# Shaping an antibody interface against a Marinimicrobia protein

The target is a gamma-butyrobetaine hydroxylase-like N-terminal domain-containing protein from a Marinimicrobia bacterium.

Target sequence: MNEQQVQIKDTEIVNDYLLIQWTDETDSVISLRMMRDNCPCASCAGEKDVLGNVYKGPPLKMTAQSYQLKGLQPVGYYGLRPFWADSHTTGIYTIELLKELAAAE

The binder is an antibody Fv of 230 residues, numbered sequentially along each chain. Its residues are labeled heavy or light throughout.

Starting design: VH: EVKLVESGGGLVKPGGSLKLSCAASGFTFSSSFMSWVRQTADKRLEWVASITNSGTAYYSGSVKGRFTISRDIARNILYLQMSSLRSEDTAMYYCARGDSDDGYLDHWGQGTLVTVSS VL: DVVVTQTPLSLPVSLGDQASISCRSSEVRNWPLYINFLEWYLQKPGQSPKLLIYKTSDRAPGVPDRFSGSGSGTDFTLKISRVEAEDLGVYYCFDINPNSLKFGGGTKLEIK

Predicted complex (target, then binder):
Amino acid sequence: MNEQQVQIKDTEIVNDYLLIQWTDETDSVISLRMMRDNCPCASCAGEKDVLGNVYKGPPLKMTAQSYQLKGLQPVGYYGLRPFWADSHTTGIYTIELLKELAAAE
Amino acid sequence: EVKLVESGGGLVKPGGSLKLSCAASGFTFSSSFMSWVRQTADKRLEWVASITNSGTAYYSGSVKGRFTISRDIARNILYLQMSSLRSEDTAMYYCARGDSDDGYLDHWGQGTLVTVSS
Amino acid sequence: DVVVTQTPLSLPVSLGDQASISCRSSEVRNWPLYINFLEWYLQKPGQSPKLLIYKTSDRAPGVPDRFSGSGSGTDFTLKISRVEAEDLGVYYCFDINPNSLKFGGGTKLEIK
């Protein structure tokens, strides 16, 4: 079953959580820790070569600032890019990933 | 290193159909965001469609319901199936790779020309 | 619908001049913590577009530092401090935000 073009209607930060309202009238709640620990960028999650092997860069030094949001950028119709207080900005969280993380409490 | 080659363009009458292909190499195709962008004769650029690394498709309002973006991961080919073509669909169609971390279109193919004319 | 307006449409220069290109999006956002970024692409004659600037101000690999991007909200600017012959072509801004995904109409940078 292909998903309809569900988009983000609104977002809110409450305590250490990101609340997302979806255009299909559903909601998601994701802890900021869950988001940061599952950042999909190459530095955090690694990248695959053409043979499928996963290569990661050096481990990032995590601080309290690594789990604080400075901002959010919606990307196209399909995701969010968080701006963390430690200046990490290289991660596009697709709608599918956001829902997966919200479900994984 | 990264290489994108479009094909399948041609002349077609209004109401017709055409399927574009984009052969990709030099990167992990299955993990990439891919887009079609078109350029009309007046040199304006228009985003057409994107497909995410999970296979979810997104379309501009001007083509939604008429075009289908898809991919063959085993063969590293991106497709654009165009139906119910109109004269305003006449353009050079580019295949472009979106950076998985930042979303920008970091590599573009040479394009394939689609002409919709009576 | 979002309209992305790029000015000027044609920008004649002498080599060595400073050039400035403006991009304005009609979109208004109400989201908390919203950050609006813009991209710039250059299409040289006979070529496909190539990325110059992303995240409003970050240069793509290999792009000289005479190119700088700035702006916030709905108003963005690309500046070229000293135009060289290799800079000639058509410049496009691209608004990647939701309900946009629109390119500006282009600015042709050409010799006087």
């Amino acid at each position: 079953m292909n998903e309809q073009q569900v988009q983000i209607k609104d977002t809110e930060i409450v305590n250490d959580y990101l609340l997302i309202q979806w255009t299909d009238e559903t909601d998601s709640v994701i802890s900021l820790r869950m988001m940061r620990d599952n950042c999909p960028c190459a530095s955090c999650a690694g990248e695959k070569d053409v043979l499928g092997n996963v290569y990661k860069g050096p481990p990032l030094k995590m601080t309290a600032q690594s789990y604080q949001l400075k901002g959010l950028q919606p990307v196209g119709y399909y995701g969010l890019r968080p701006f963390w207080a430690d200046s990490h900005t290289t991660g596009i969280y697709t709608i599918e990933l956001l829902k997966e993380l919200a479900a994984a409490e | 290193e990264v290489k994108l080659v479009e094909s399948g363009g041609g002349l077609v009458k209004p109401g017709g159909s055409l399927k574009l292909s984009c052969a990709a190499s030099g990167f992990t195709f299955s993990s990439s965001f891919m887009s079609w962008v078109r350029q009309t004769a007046d040199k304006r650029l228009e985003w057409v469609a994107s497909i995410t690394n999970s296979g979810t498709a997104y379309y501009s309002g001007s083509v939604k319901g008429r075009f289908t973006i898809s991919r063959d991961i085993a063969r590293n080919i991106l497709y654009l199936q165009m139906s119910s073509l109109r004269s305003e669909d006449t353009a050079m169609y580019y295949c472009a790779r979106g950076d998985s971390d930042d979303g920008y279109l970091d590599h573009w193919g040479q394009g394939t020309l689609v002409t919709v004319s009576s | 619908d979002v309209v992305v307006t790029q000015t000027p449409l044609s920008l004649p220069v002498s080599l060595g001049d400073q050039a400035s290109i403006s991009c304005r999006s009609s979109e208004v956002r109400n989201w908390p913590l919203y950050i609006n970024f813009l991209e710039w692409y250059l299409q040289k004659p006979g070529q496909s577009p190539k990325l110059l600037i992303y995240k409003t101000s970050d240069r793509a690999p290999g792009v000289p530092d005479r190119f700088s991007g700035s702006g916030s909200g709905t108003d963005f600017t690309l500046k070229i401090s000293r135009v060289e012959a290799e800079d000639l072509g058509v410049y496009y801004c691209f608004d990647i935000n939701p309900n946009s995904l629109k390119f500006g109409g282009g600015t042709k940078l050409e010799i006087k």

The site centers on target residues L69 to F83, a run of strands and loops that presents backbone at L72 and G76, the rings of P74, Y77 and Y78, and the positive charge of R81. Around it lie target residues I8 to I13, P40 to A42, K48, and T89 to E96.

All structures and outcomes described here are computed, so they are plausible predictions that no measurement has verified. Each mutant is made from the best design so far, called the incumbent, and is compared with it.

## The heavy-chain margins

The mutant heavy S100K, in CDR-H3, scores below the starting design. The serine only grazes target I92, and the lysine mutant cannot be placed on the target reliably, so its contacts are unknown. A long, charged side chain may be hard to accommodate in this loop, but the one faint contact does not explain the result.

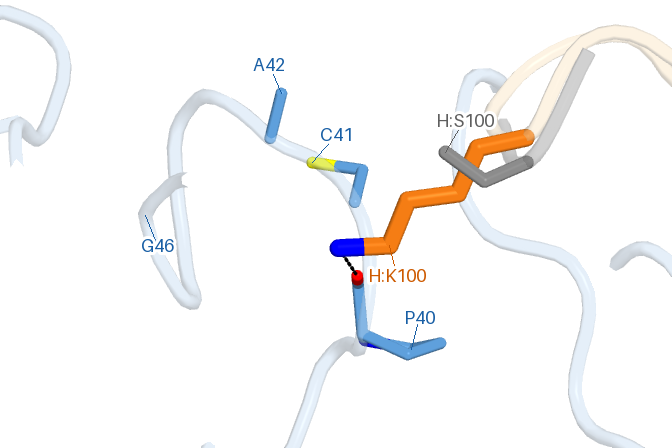
Heavy S100K near target P40, C41, A42 and G46, with the old side chain in gray, the new one in orange and target residues in blue. Only one of the repeated predictions is pictured each time, with dashes for its possible hydrogen bonds; only those that persist from model to model count as bonds in the text.

Heavy Y59T, in CDR-H2, is computed to be unfavorable. The tyrosine lies at the limit of contact with target Y77, and the mutant yields no dependable model of the complex. With so little direct contact to lose, one possibility is that the ring helps support the antibody's own structure.

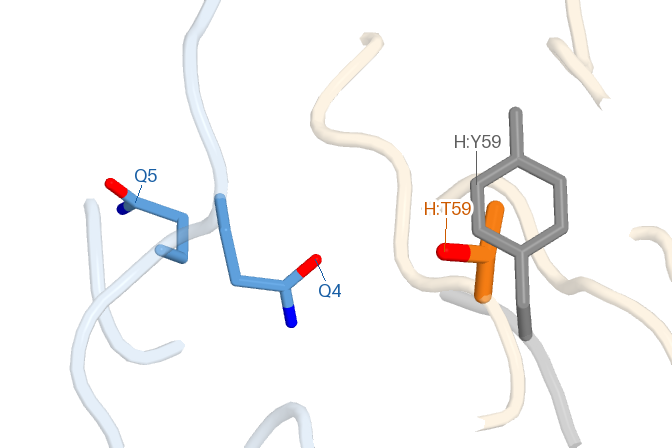
Heavy Y59T, shown with target Q4 and Q5.

## The light chain at target R81 and L72

Light K55S, in CDR-L2, is a poorer predicted binder than the incumbent. The lysine sits close to target R81, a pairing of like charges that would ordinarily repel. However, it also packs against that arginine and donates a hydrogen bond to target T89. The mutant's geometry is uncertain, but serine is probably too short for either interaction, and their loss may outweigh any relief of repulsion.

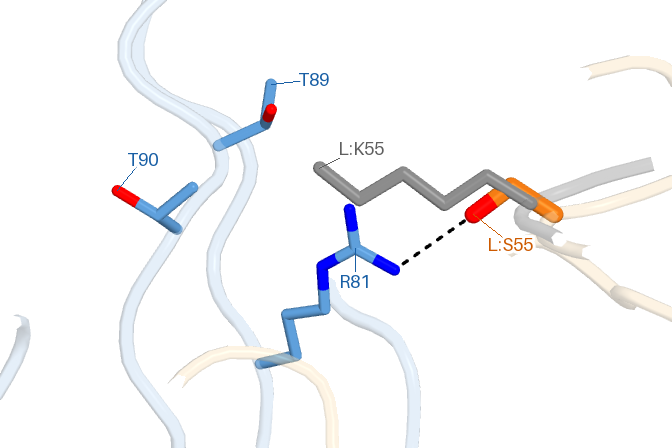
Light K55S beside target R81, T89 and T90.

Light L33S, in CDR-L1, underperforms in silico. The leucine rests against target I13, K70 and G71, while its main chain forms a hydrogen bond with that of target L72. No trustworthy arrangement emerges for the mutant. Serine could in principle make the same backbone bond, which suggests that the nonpolar side chain helps hold this segment in place.

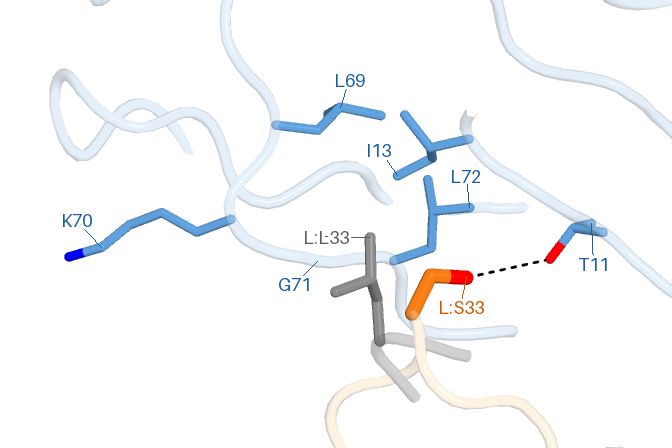
Light L33S among target T11, I13 and L69 to L72.

## The heavy-chain loops at target A42 and Y78

Heavy D101V, in CDR-H3, is predicted to be strongly deleterious. The aspartate fits against target C41 and T90, hydrogen-bonds to the backbone of target A42, and pairs its own backbone with that of target G91. Where the valine would sit is unresolved. A carboxylate is a good acceptor for a backbone amide, whereas valine's side chain accepts no hydrogen bonds, so the mutation probably removes a polar anchor.

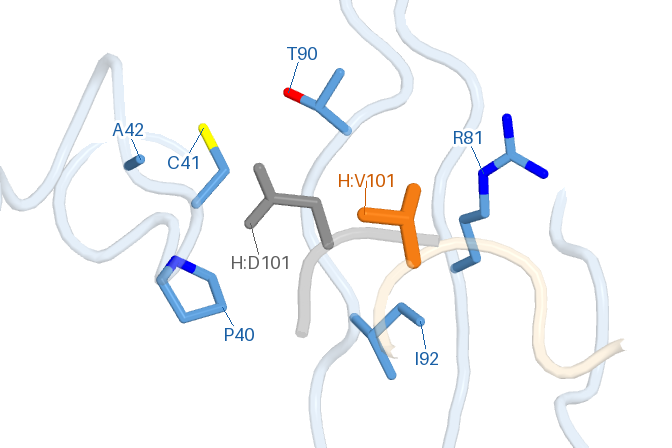
Heavy D101V with target P40, C41, A42, R81, T90 and I92.

Heavy T52Y, in CDR-H2, scores far below the incumbent. The threonine lies against the ring of target Y78, and the mutant has no well-defined position on the target. Tyrosine is much longer than threonine and lacks its branch at the beta carbon. A reasonable inference is that the space beside target Y78 cannot take so large a group.

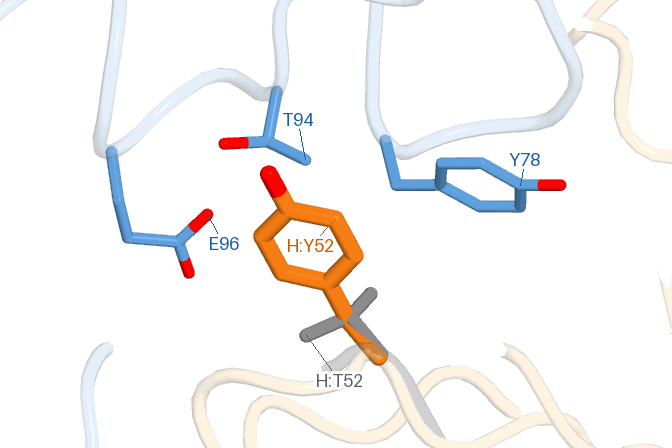
Heavy T52Y laid onto the incumbent's pose, with target Y78, T94 and E96.

Heavy S100A, back in CDR-H3, is computed to be unfavorable. Alanine removes only the hydroxyl from a residue that scarcely reaches target I92, yet the modelled complex becomes uncertain. Since both a larger and a smaller side chain fall short here, the hydroxyl itself may matter, perhaps to the shape of the loop.

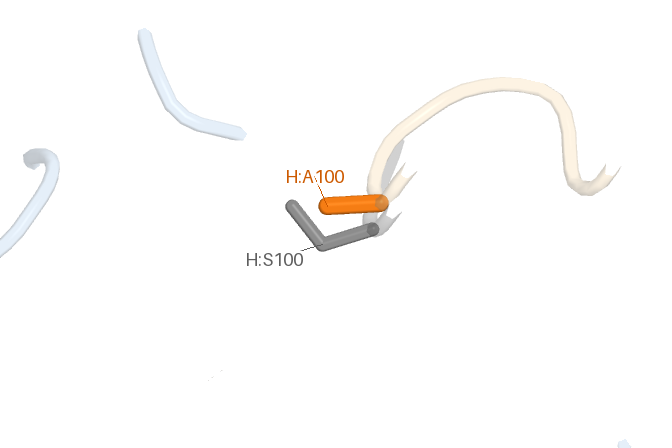
Heavy S100A, with no target residue close enough to be drawn.

Heavy S100G underperforms in silico by a wide margin. Again the mutant cannot be positioned with confidence, and losing a glancing contact with target I92 hardly accounts for so large an effect. Glycine lacks the hydroxyl and also frees the backbone. All three substitutions fit the idea that serine steadies the loop that presents heavy D101 and D102.

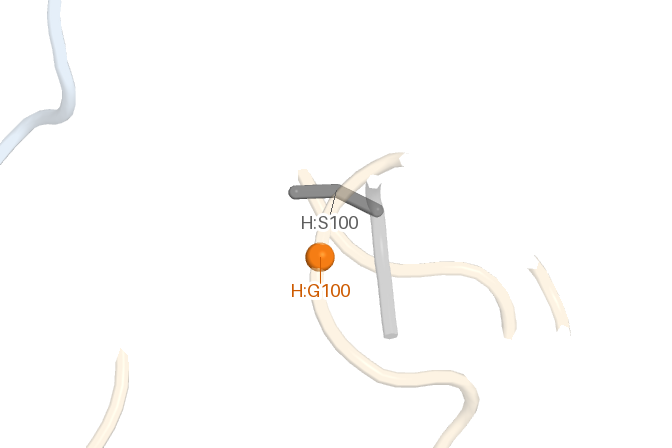
Heavy S100G laid onto the incumbent's pose, with no target residue near enough to show.

## The polar rim

Heavy S31L, in CDR-H1, is a poorer predicted binder. The serine just brushes target K48, and the leucine's contacts cannot be established. A small polar residue may suit the neighborhood of a charged lysine better than a hydrophobic one, although the contacts offer little evidence.

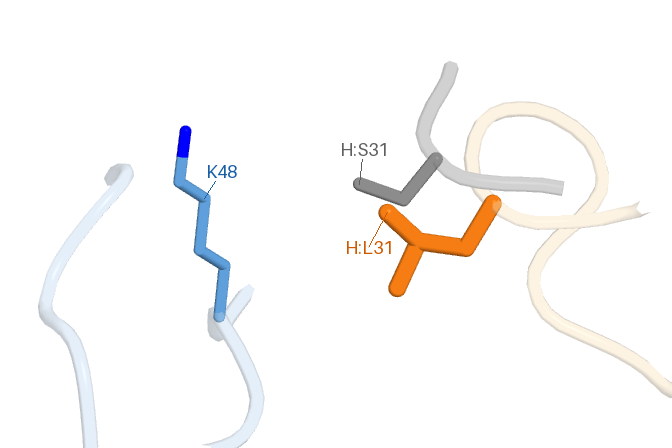
Heavy S31L next to target K48.

Heavy T56I, in CDR-H2, is predicted to be deleterious. The threonine both packs against target E96 and forms a hydrogen bond with it. Isoleucine retains the beta branch but has no hydroxyl to offer the carboxylate. Loss of that bond is the likely cost, though the mutant's structure is too uncertain to confirm it.

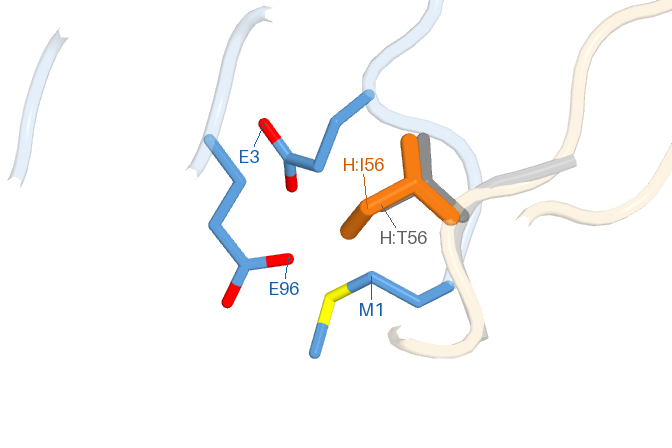
Heavy T56I with target M1, E3 and E96.

Light N99G, in CDR-L3, scores below the incumbent, which is still the starting design. The asparagine makes only marginal contact with target Y77, and the mutant settles into no convincing complex. Glycine may loosen the loop that carries light I96, P98 and L101 to the target, but the direct contact leaves the outcome unexplained.

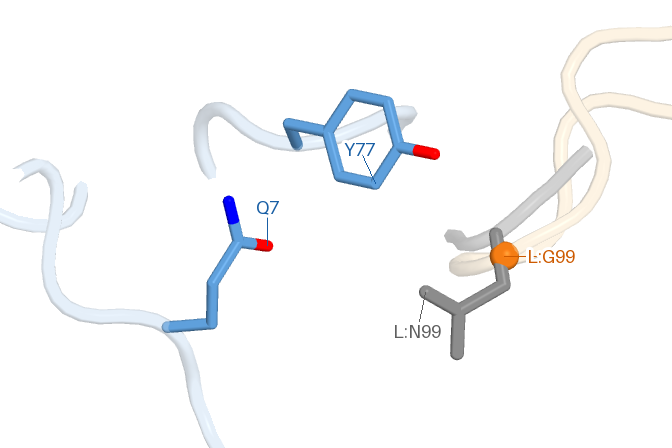
Light N99G near target Q7 and Y77.

## The central face, from target V75 to R81

Heavy T52I, in CDR-H2, outperforms the starting design in silico and becomes the incumbent. Isoleucine keeps the threonine's packing against target Y78 and also reaches target T94. Elsewhere, light P32 comes to rest on target E12, and light K55 gains a hydrogen bond to the backbone of target T89.

Compared with tyrosine at this position, isoleucine appears to add nonpolar surface while keeping a compact, branched shape. The same exchange is unfavorable at heavy T56, where the threonine hydrogen-bonds to the target. What a threonine is doing is therefore a useful guide to whether it can be replaced.

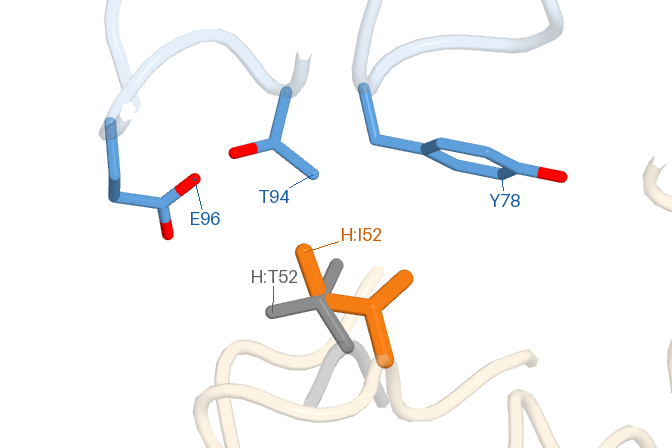
Heavy T52I beside target Y78, T94 and E96.

Heavy D102I, a CDR-H3 mutation made on the design carrying heavy T52I, is a far poorer predicted binder. The aspartate forms a salt bridge with target R81 and also hydrogen-bonds to it through the main chain. No reliable placement is found for the mutant. Isoleucine cannot pair with a charge, and removing the carboxylate may also leave the repulsion between target R81 and light K55 uncompensated.

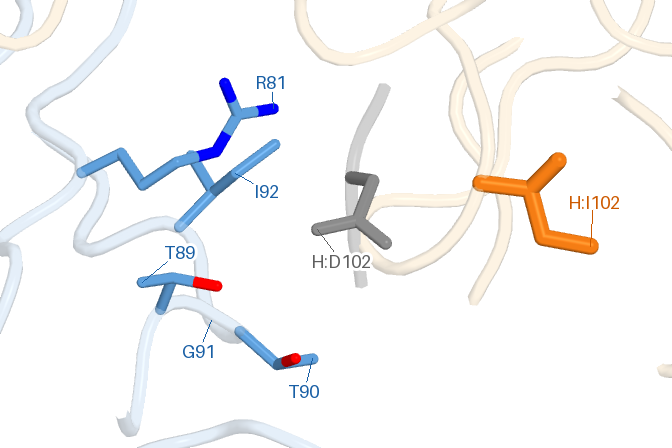
Heavy D102I laid onto the incumbent's pose, with target R81 and T89 to I92.

Light I96F, in CDR-L3, is predicted to be neutral and is not carried forward. Both residues make the same backbone-to-backbone hydrogen bond with target G76. The phenylalanine adds packing against target V75, while light F37 loses its contact with target F83. The gain and the loss may roughly cancel.

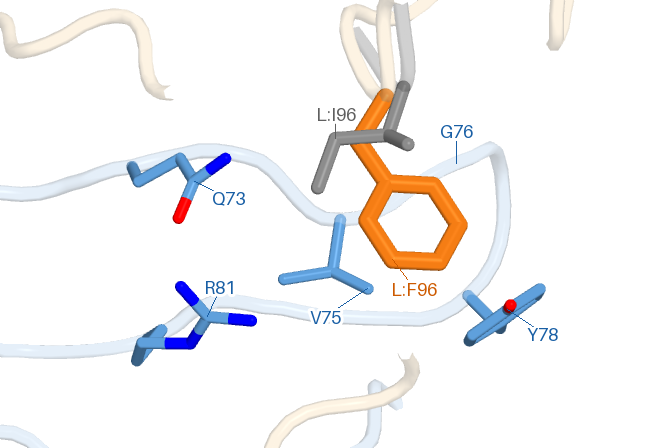
Light I96F with target Q73, V75, G76, Y78 and R81.

Heavy F33R, in CDR-H1, is computed to be highly unfavorable. In the incumbent, the phenylalanine lies against target Y78 and I92, an aromatic and an aliphatic partner well suited to a nonpolar ring. The arginine's contacts cannot be assigned. It probably gives up that packing while bringing a charge into a hydrophobic patch.

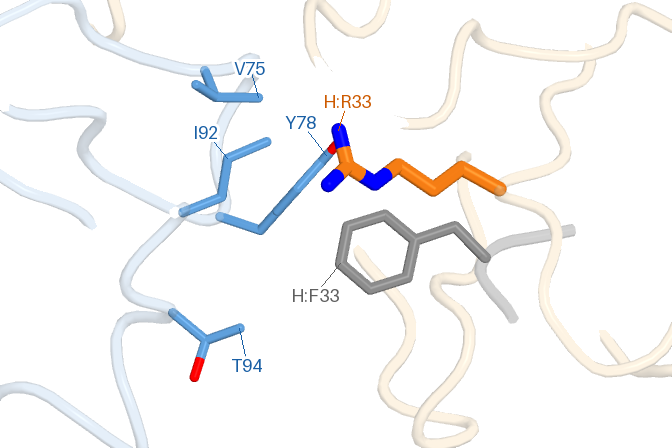
Heavy F33R among target V75, Y78, I92 and T94.

## The flanks at target Q73, P74 and E96

Light R29Y, in CDR-L1, is a better predicted binder and joins heavy T52I in the incumbent. The arginine only skims target I8, K9 and P74, whereas the tyrosine packs against target P74. Light I96 also gains contact with target V75. Aromatic rings often pair well with proline, which may explain the benefit, and removing a positive charge near target K9 could contribute.

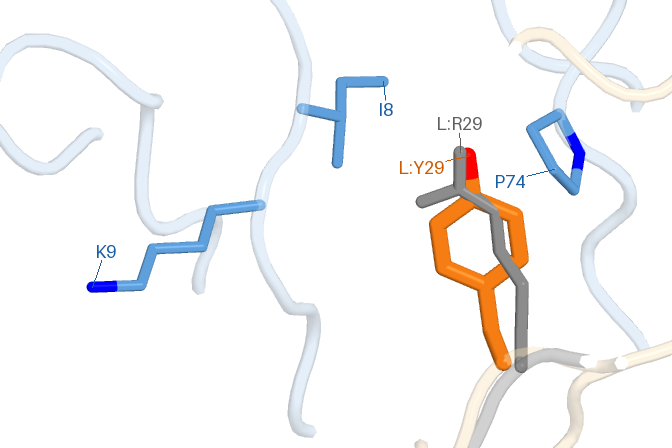
Light R29Y near target I8, K9 and P74.

Heavy S54P, in CDR-H2, scores far below this new incumbent. The serine donates a hydrogen bond to target E96, while the proline hardly makes contact with it. Proline has neither a hydroxyl nor a backbone amide hydrogen, and its ring restricts the main chain. The penalty may thus combine a lost bond with strain in the loop.

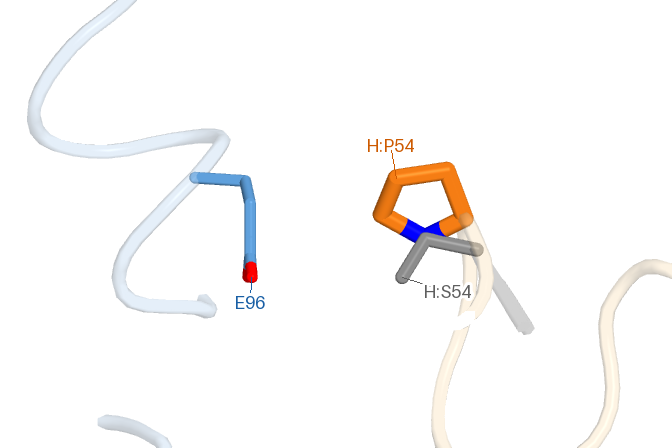
Heavy S54P beside target E96.

Light F37V, in CDR-L1, is predicted to be beneficial and is retained. The phenylalanine packs against target Q73 and F83, and its backbone hydrogen-bonds to target Q73. Valine keeps only the packing on target Q73. Packing is also lost between light L33 and target K70, and between light K55 and target T89. These losses do not explain the improvement, although a smaller side chain might ease crowding.

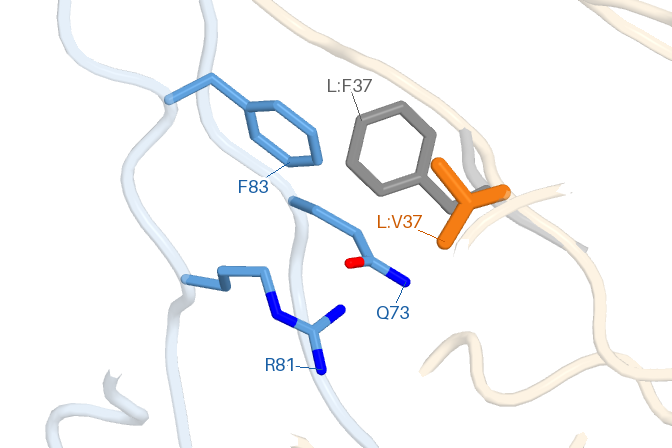
Light F37V with target Q73, R81 and F83.

## The whole interface

The best design combines heavy T52I with light R29Y/F37V. It scores far above the starting design, and its interface is predicted with confidence.

Final design: VH: EVKLVESGGGLVKPGGSLKLSCAASGFTFSSSFMSWVRQTADKRLEWVASIINSGTAYYSGSVKGRFTISRDIARNILYLQMSSLRSEDTAMYYCARGDSDDGYLDHWGQGTLVTVSS VL: DVVVTQTPLSLPVSLGDQASISCRSSEVYNWPLYINVLEWYLQKPGQSPKLLIYKTSDRAPGVPDRFSGSGSGTDFTLKISRVEAEDLGVYYCFDINPNSLKFGGGTKLEIK

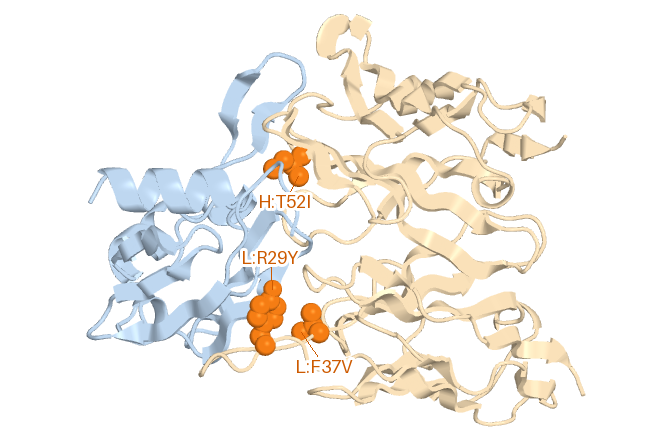
The final complex, with the target in pale blue, the binder in pale orange and the side chains that differ from the start as orange spheres.

The predictions favor a binder that covers the target's central stretch with nonpolar side chains and pairs with its backbone. Heavy F33, I52 and Y58 meet target Y78, while heavy W47 and light P98 and L101 meet target Y77. Light Y29, W31 and Y34 gather aromatic rings around target P74. Light L33 and I35 bond to the main chain of target L72, and light I96 to that of target G76. Among the positions tested, the preferences are an aromatic ring at heavy 33 and light 29, leucine at light 33, and a compact, branched hydrophobic residue at heavy 52 and light 37. Light 96 accepts either isoleucine or phenylalanine.

Around this core, the predictions favor specific polar partners. These are aspartate at heavy 101 for the backbone of target A42, hydroxyls at heavy 54 and 56 for target E96, and lysine at light 55 for target T89. Aspartate is also preferred at heavy 102, beside target R81, although the final model shows its backbone hydrogen bond without the salt bridge.

The changes to avoid are stripping away those polar groups, placing a large ring at heavy 52, introducing arginine at heavy 33, and putting glycine or proline at the loop positions where they were tried. Slight contact does not make a position free to vary: heavy S31, Y59 and S100 and light N99 are each computed to be better than every replacement tested.